Biochemist: The target is a bacterial helix-turn-helix transcriptional regulator, with this sequence: MTDTVRDIFLAFVRVHILYHAAHERIFGAGMAEELGRHGYTLSPGTLYPLLHRLELEGLLVSESEVVGGKVRKYYVATDRGREVLAEIRPKLSELVGEALPHEPNAAARTKSSRTTRR

The starting nanobody, numbered sequentially along its chain, is: QVQLQESGGGLVQAGGSLRLSCAASGRTDDVAVMGWFRQAPGKEREFVTAITWGGGRTNYADSVKGRFTISRDNAKNTAYLQMNSLKPEDTAVYYCAGNDFAIGGTTSSFDYWGQGTQVTVSS

A model of the two together, with the target as the first chain:
């Protein structure tokens, strides 16, 4: 994987992190599992610096909790993190419109199983 | 850097079992996926199985499914391959492999490689 391609996918990973932290509190291992469901498998040496950077930039806040005798951090989006996510959303919509192939809609055609469009 | 070291290879009779280990050292926090490939004489290296750090997701080649089991001990930075019901066609050099970031589960290219361990299954 080239550095450019890695950077693109890690940008998507950061958006996923903001989204999940805005909807629940989540521990690092839980975030790794959730990102895995989206097809992103990160090492701890990649994931935890991303979380730390987002916290330093004021987009996440963490709190510590003792779980099974170990200190664990969980993360929640700040108000600024939620604002950034809202700012990203229209840019994502524009990007989707350009980056994804145009799919045939339910528009009518004479074919048996598909509708057509103009 | 990440170093991978295989152990546990050897000679075994058909129908027998063997357990391979792969220990990671160095920057072990940079290991997202650990897996196994094999290469028989005159053939291309082929995927056998892999396991992820987060969530422990596994993937197996069809030829080994139900016979081989991968596991991972993250505290020891070690992956294990339990090989049961071995066949002569399982004879190969087995390579441990890993990477720090993968798209699409466990199927991305691998960056870290061990030196390999010989497995020979006699009939």
């Amino acid at each position: 994987m080239t550095d450019t391609v890695r950077d693109i996918f890690l940008a998507f990973v950061r958006v996923h992190i903001l989204y999940h932290a805005a909807h629940e509190r989540i521990f690092g291992a839980g975030m790794a599992e959730e990102l895995g469901r989206h097809g992103y498998t990160l090492s701890p040496g990649t994931l935890y610096p991303l979380l730390h950077r987002l916290e330093l930039e004021g987009l996440l806040v963490s709190e510590s909790e003792v779980v099974g005798g170990k200190v664990r951090k969980y993360y929640v989006a700040t108000d600024r993190g939620r604002e950034v996510l809202a700012e990203i959303r229209p840019k994502l919509s524009e990007l989707v419109g350009e980056a994804l192939p145009h799919e045939p809609n339910a528009a009518a055609r004479t074919k048996s199983s598909r509708t057509t469009r103009r | 850097q990440v170093q991978l070291q295989e152990s546990g290879g050897g000679l075994v009779q058909a129908g027998g079992s063997l357990r391979l280990s792969c220990a990671a050292s160095g920057r072990t926090d940079d290991v997202a996926v650990m897996g196994w490939f094999r290469q028989a004489p005159g053939k291309e290296r082929e995927f056998v199985t892999a396991i992820t750090w987060g969530g422990g997701r596994t993937n197996y080649a069809d030829s080994v499914k139900g016979r081989f089991t991968i596991s991972r001990d993250n505290a020891k930075n070690t992956a294990y391959l339990q090989m049961n019901s071995l066949k002569p066609e399982d004879t190969a050099v087995y390579y441990c492999a890993g990477n720090d970031f993968a798209i699409g589960g466990t199927t991305s290219s691998f960056d870290y490689w061990g030196q390999g361990t010989q497995v020979t299954v006699s009939s």

Structural biologist: All the structures and outcomes here are computed, not measured by experiment.

Biochemist: The first mutant combines Val31Ile in CDR1, Thr52Lys in CDR2 and Gly104Asn in CDR3. Val31 grazes target Ser43 and Pro44, Thr52 rests on target Thr41, and Gly104 shares a backbone hydrogen bond with target Gly39. Do these substitutions strengthen the predicted hold on the target?

Structural biologist: Yes, predicted binding strengthens, and this becomes the parent sequence. Ile31 and Lys52 keep their predecessors' contacts, while Asn104 adds packing against Gly39. That may help, but the three share the credit.

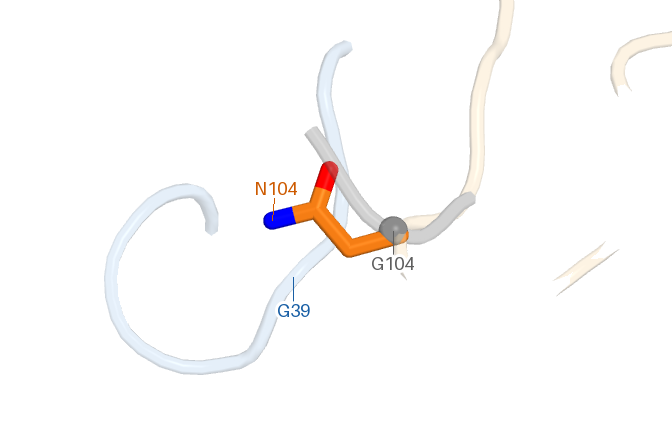
Gly104Asn beside target Gly39, with the old residue gray, the new one orange and the target blue. Each close-up shows one of several predicted models, with close polar atoms joined by dashes; some don't hold up in repeat predictions, and the text doesn't count them.

Biochemist: Gly105 and Asp111, in CDR3, have no steady hold on the target. Would Gly105Trp with Asp111Glu be a step backward?

Structural biologist: Yes, modelled binding worsens, so the parent stays. Neither newcomer engages the target, and binder Asn104 stops packing on target Gly39. The cost may be indirect.

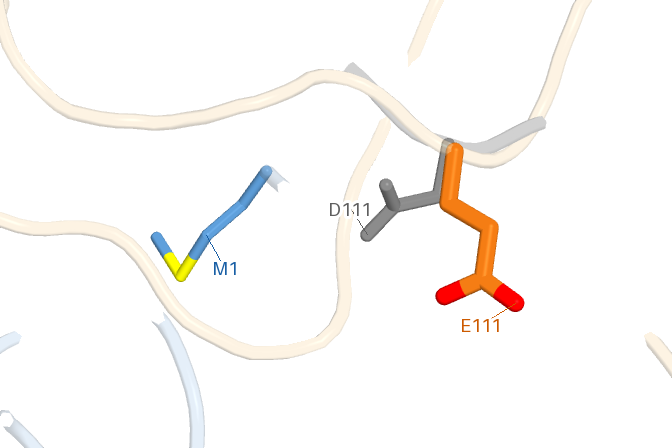
Asp111Glu with target Met1.

Biochemist: Lys52 lies against target Thr41, and Asn104 against target Gly39. What happens to predicted affinity with Lys52Phe and Asn104Gly?

Structural biologist: Predicted affinity falls. Phe52 still covers Thr41, but Gly104 retains only the backbone bond, and binder Ile103 leaves target Tyr40. Looser packing along CDR3 could be responsible.

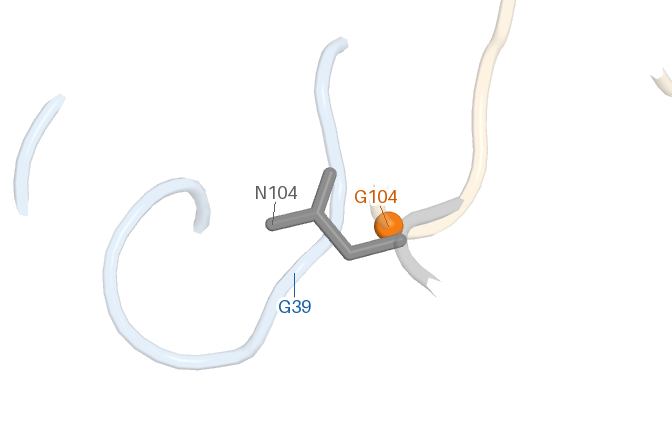
Asn104Gly with target Gly39.

Biochemist: Asp100 in CDR3 forms a salt bridge with target Arg6 and hydrogen bonds with target Ser43 and Thr46. Val33 in CDR1 brushes target Thr41, and Asp111 is free. Do Val33Leu, Asp100Ser and Asp111Glu do anything to binding?

Structural biologist: Yes, they are predicted to weaken it. Ser100 hydrogen-bonds to Arg6 and Ser43 but loses Thr46, and Leu33 makes no lasting contact. Glu111 takes over the salt bridge, which apparently cannot compensate.

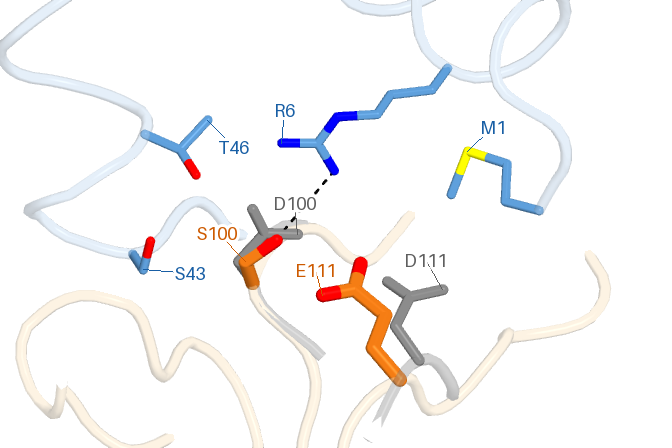
Asp100Ser and Asp111Glu with target Met1, Arg6, Ser43 and Thr46.

Biochemist: In CDR3, Phe101 nestles among target Met1, Arg6, Phe9, Leu10, Val13, Tyr40 and Leu42. Ala102 pairs its backbone with target Thr41, and Ile103 touches target Met1, Phe9 and Tyr40. Do Phe101Tyr, Ala102Gly and Ile103Arg tighten the hold?

Structural biologist: No, predicted binding gets much weaker, and no reliable complex emerges. A hydroxyl and a charge probably suit that largely hydrophobic patch poorly, and glycine may loosen the backbone between them.

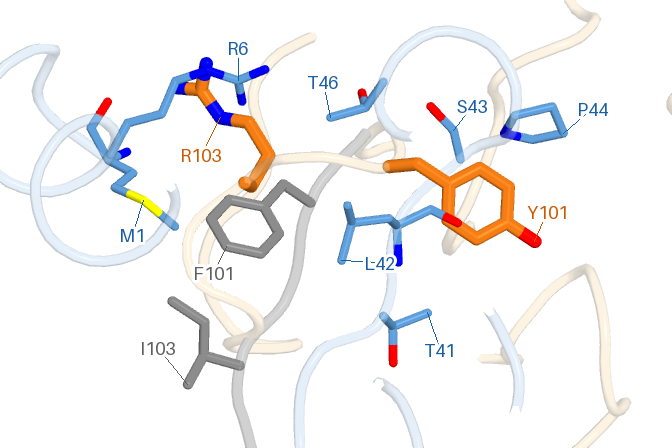
Phe101Tyr and Ile103Arg laid onto the parent's pose, near target Met1, Arg6, Leu42 and Ser43.

Biochemist: Asp29 in CDR1 uses its backbone to bond with target Ser43 and Gly45, as Ala102 does with target Thr41. Would Asp29Glu with Ala102Ser be a step backward?

Structural biologist: Yes, computed binding worsens sharply. The Gly45 and Thr41 bonds survive, but Glu29 releases Ser43, and binder Asp100 loses backbone bonds to target Ser43 and Thr46. Disruption of that shared network is a plausible cause.

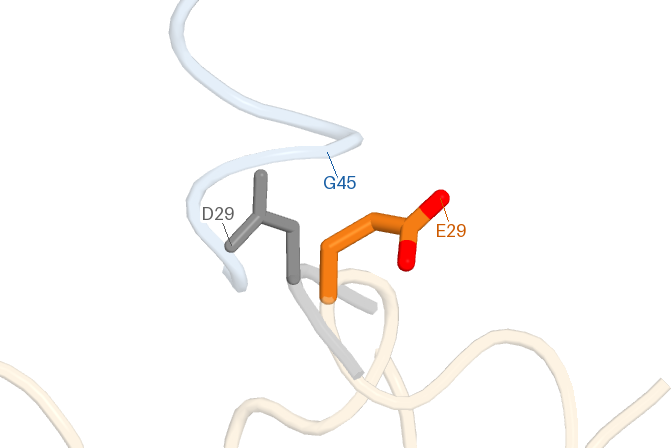
Asp29Glu with target Gly45.

Biochemist: Asp111 has no regular partner on the target. What happens to affinity with Asp111Glu alone?

Structural biologist: Modelled affinity falls. Glu111 only skims target Met1, and binder Asp100 loses its backbone bond to target Thr46. The extra methylene may unsettle the loop, and this substitution could have contributed to both earlier losses involving it.

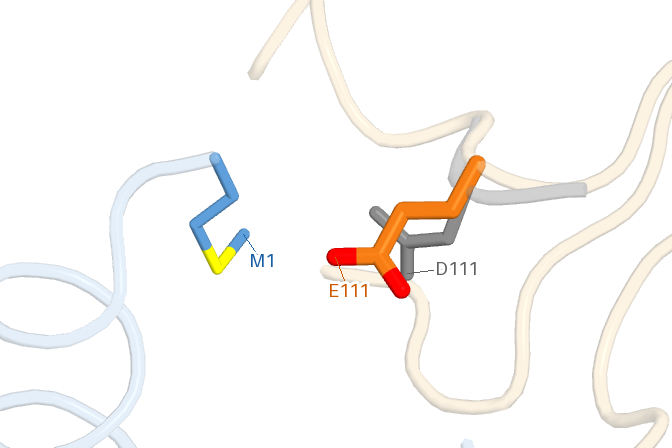
Asp111Glu with target Met1.

Biochemist: Asp29 holds target Ser43 and Gly45, Val33 brushes target Thr41, and Ser109 in CDR3 touches target Met1 and hydrogen-bonds to its backbone. Do Asp29Asn, Val33Ala and Ser109Phe affect binding at all?

Structural biologist: Yes, they weaken it in the prediction. Asn29 preserves both bonds, but Ala33 falls short of the target and Phe109 only grazes Met1. Losing the serine hydroxyl may matter, though it isn't isolated.

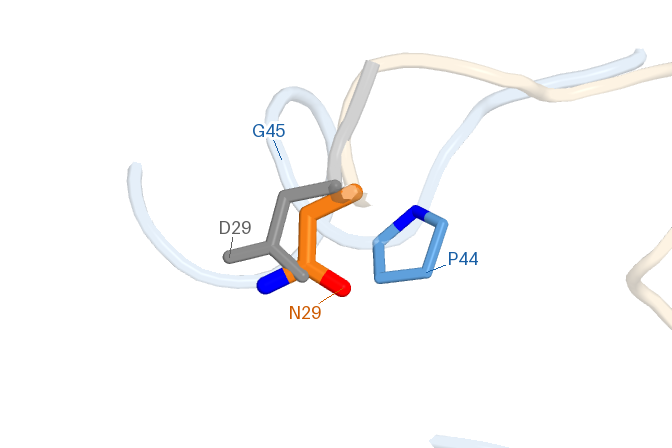
Asp29Asn with target Pro44 and Gly45, the old binder laid onto the new pose.

Biochemist: Asp100 links target Arg6, Ser43 and Thr46, while Asn104 sits against target Gly39. Do Asp100Glu and Asn104Gly strengthen the grip?

Structural biologist: No, the expected grip is far weaker. Glu100 keeps the salt bridge but loses Thr46 and one Ser43 bond. Gly104 gives up its packing, and binder Ile103 again leaves target Tyr40. Charge alone seems insufficient at position 100.

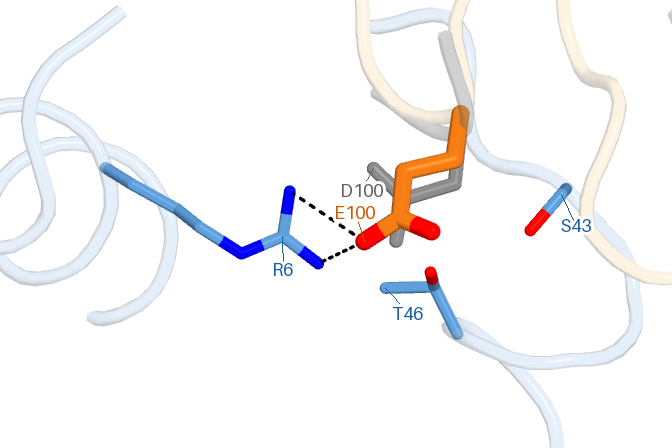
Asp100Glu with target Arg6, Ser43 and Thr46.

Biochemist: Asp30 in CDR1 lightly touches target Ser43 and Gly45, Asp100 pairs with target Arg6, and Asp111 is unengaged. Would Asp30Tyr, Asp100His and Asp111Met set the binder back?

Structural biologist: Yes, predicted binding worsens greatly, with no trustworthy placement on the target. Three negative charges disappear together, and I suspect the one facing Arg6 matters most.

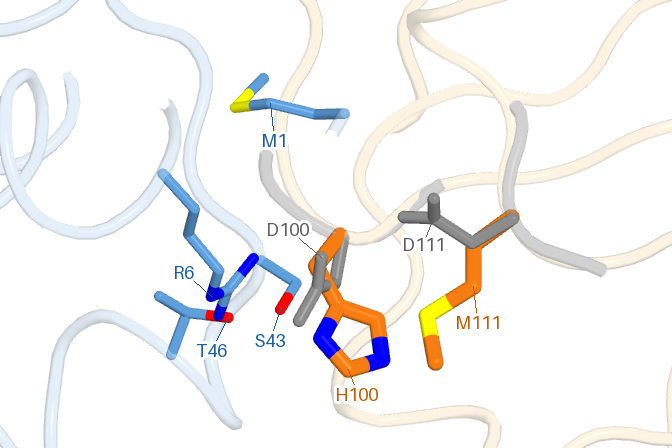
Asp100His and Asp111Met laid onto the parent's pose, with target Met1, Arg6, Ser43 and Thr46.

Biochemist: Asp29 bonds to target Ser43 and Gly45, and Gly105 has no steady contact. What happens to affinity when Asp29Asn and Gly105Trp come together?

Structural biologist: Computed affinity rises, making this the parent sequence. Asn29 keeps the same bonds, Trp105 stays off the target, and some packing by binder Asn104 and Ser109 disappears, so the contacts don't explain the gain. Both substitutions appeared in unsuccessful mutants, which shows how a combination can hide a useful change.

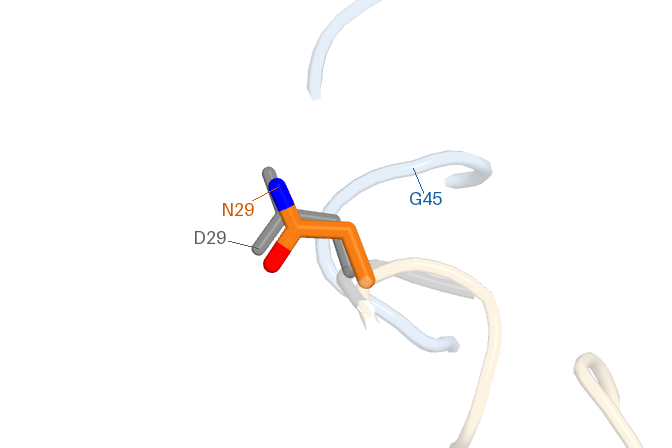
Asp29Asn with target Gly45.

Biochemist: In this parent, Asp111 hydrogen-bonds to the backbone of target Met1. Does Asp111Glu do anything to binding here?

Structural biologist: Yes, it weakens predicted binding severely. Glu111 makes the same bond, leaving the size of the drop unexplained. Still, aspartate is favored over glutamate in both backgrounds.

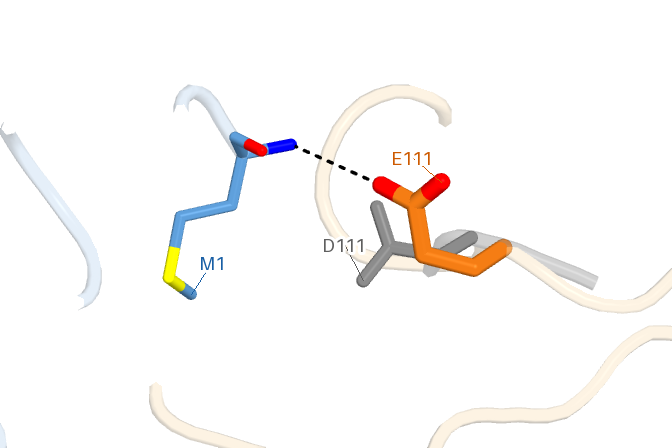
Asp111Glu with target Met1.

Biochemist: Asp100 engages target Arg6, Ser43 and Thr46, and Ile103 lies on target Met1, Phe9 and Tyr40. Do Asp100Glu and Ile103Phe strengthen the hold?

Structural biologist: No, modelled binding gets much weaker. Phe103 additionally reaches target Val5, and Glu100 keeps its salt bridge and backbone bonds, but the side-chain bond to Thr46 goes. Glutamate may be too long for that geometry, or the new ring may fit poorly.

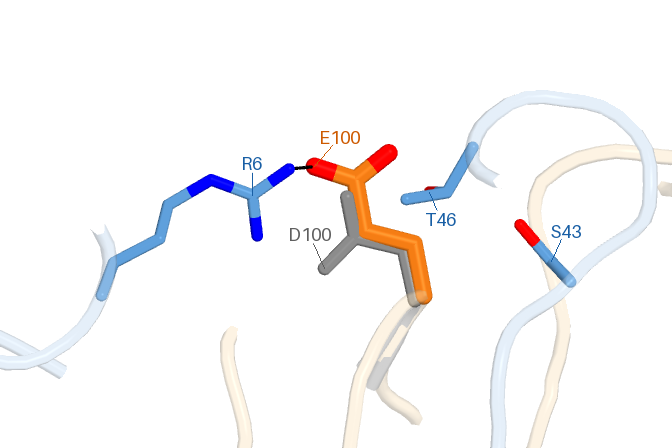
Asp100Glu with target Arg6, Ser43 and Thr46.

Biochemist: Asp30 skims target Ser43 and Gly45, and Val33 skims target Thr41. Would Asp30Thr with Val33Thr be a step backward?

Structural biologist: Yes, a long one in the prediction. Thr33 remains peripheral, while Thr30 bonds to Ser43 and touches Gly45. However, binder Ala32 leaves target Leu42 and Ser43, and binder Asp100 loses its backbone pairing with Ser43. The new contacts seem to displace more valuable ones.

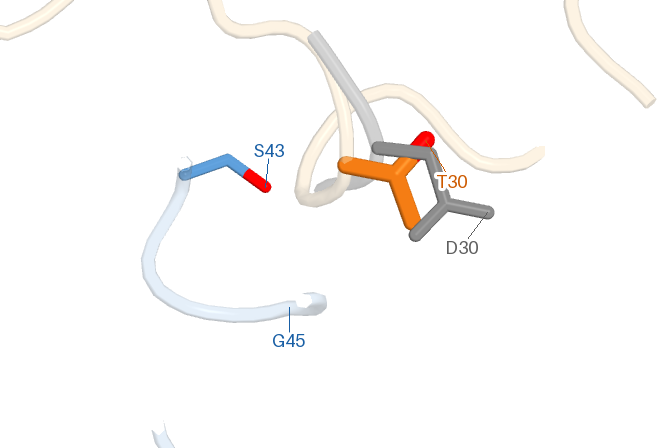
Asp30Thr with target Ser43 and Gly45.

Biochemist: Asn29 bonds to target Ser43 and Gly45, Asn104 to target Gly39, and Asp111 to target Met1. What happens to affinity with Asn29Gln, Asn104Asp and Asp111Lys?

Structural biologist: Expected affinity falls. Gln29 and Asp104 keep their backbone bonds, but Lys111 loses Met1 and brings a positive charge near target Arg6. Repulsion is a likely contributor.

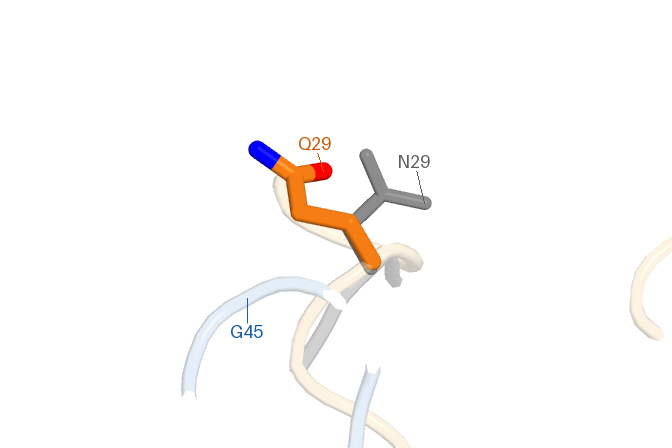
Asn29Gln with target Gly45.

Biochemist: Lys52 rests on target Thr41, while Ala102 and Asn104 pair their backbones with target Thr41 and Gly39. Do Lys52Arg, Ala102Arg and Asn104Leu change binding at all?

Structural biologist: Yes, they drastically weaken predicted binding, leaving no dependable pose. Two bulky arginines around Thr41 might crowd the backbone pairing, though Leu104 could also contribute.

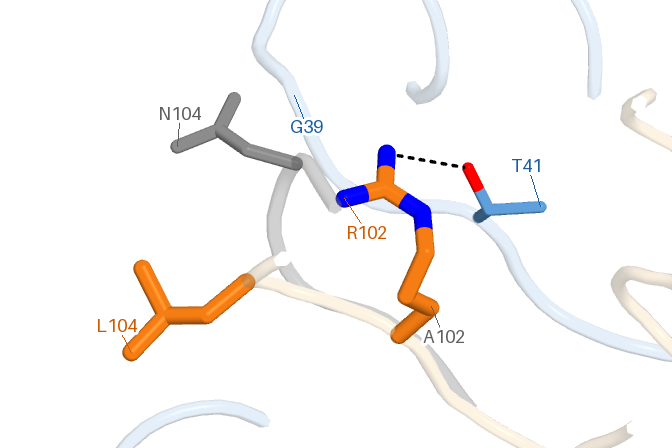
Ala102Arg and Asn104Leu with target Gly39 and Thr41.

Biochemist: Phe101 fills the target's patch around Phe9, Leu10 and Leu42, and Ser109 now just brushes target Met1. Do Phe101His and Ser109Gln improve the hold?

Structural biologist: No, computed binding is far weaker, and the binder finds no convincing position. As with tyrosine, a more polar ring probably suits that patch badly, although neither replacement appears alone.

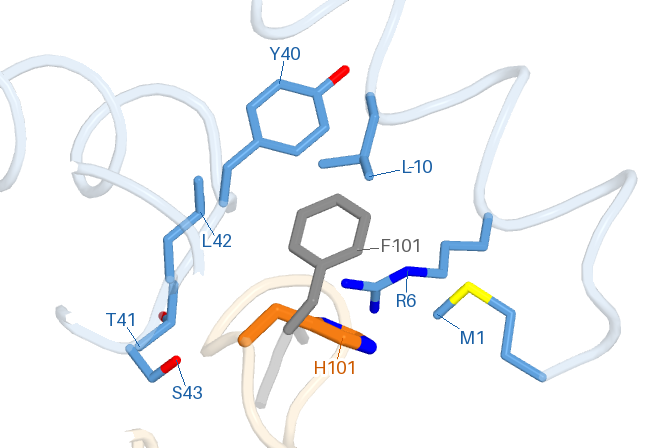
Phe101His laid onto the parent's pose, near target Arg6, Leu10, Tyr40 and Leu42.

Biochemist: Asn99, just before Asp100 in CDR3, makes no lasting target contact. Would Asn99Gly be a step backward?

Structural biologist: No, it is a predicted step forward, and it is kept. Gly99 doesn't engage the target either, but binder Lys52 gains a hydrogen bond to target Thr41. Removing the side chain may let the loops settle more comfortably.

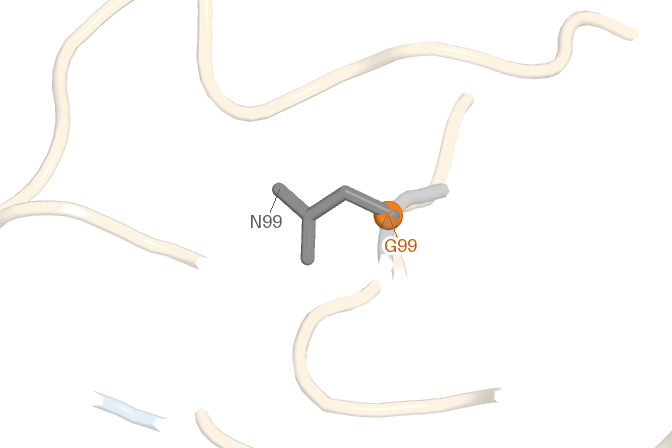
Asn99Gly, with no target residue close enough to be drawn.

Biochemist: Which design comes out best overall?

Structural biologist: That last mutant, which is predicted to bind far better than the start, with a confidently modelled interface. It carries Asp29Asn, Val31Ile, Thr52Lys, Asn99Gly, Gly104Asn and Gly105Trp: QVQLQESGGGLVQAGGSLRLSCAASGRTNDIAVMGWFRQAPGKEREFVTAIKWGGGRTNYADSVKGRFTISRDNAKNTAYLQMNSLKPEDTAVYYCAGGDFAINWTTSSFDYWGQGTQVTVSS

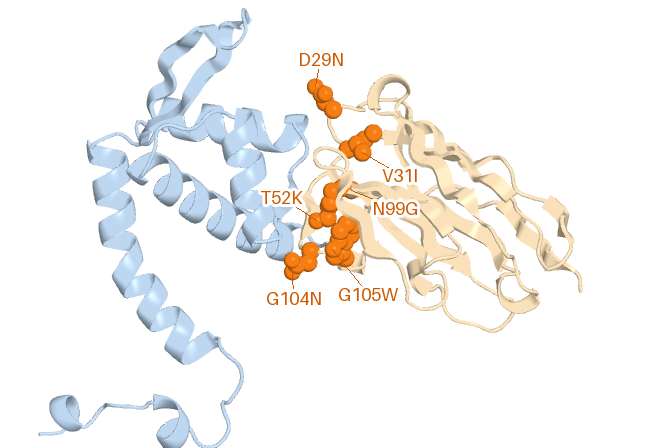
The final complex, with the target pale blue, the binder pale orange and side chains that differ from the start as orange spheres.

Biochemist: So what does this target want from a binder?

Structural biologist: The predictions favor a CDR3 that runs along the target's strand, with binder residues 100, 102 and 104 pairing their backbones with target Ser43, Thr41 and Gly39. Position 100 favors aspartate, which reaches both target Arg6 and Thr46. Phenylalanine at 101 and isoleucine at 103 cover the hydrophobic patch around target Phe9 and Tyr40, with a small alanine between them.

Around that core, the best design uses Asn29 against target Ser43 and Gly45, Ala32 against target residues 41 to 43, Lys52 against target Thr41, and Asp111 against target Met1. Glycine at 99 is favored without any direct contact.

The clearest substitution to avoid is glutamate at 111. On evidence from combined mutants, the predictions also disfavor replacing Asp100, putting polar or charged groups at 101 or 103, crowding 102, and placing a positive charge near target Arg6. Extra contacts at the rim appear to be a poor trade if they disturb the core.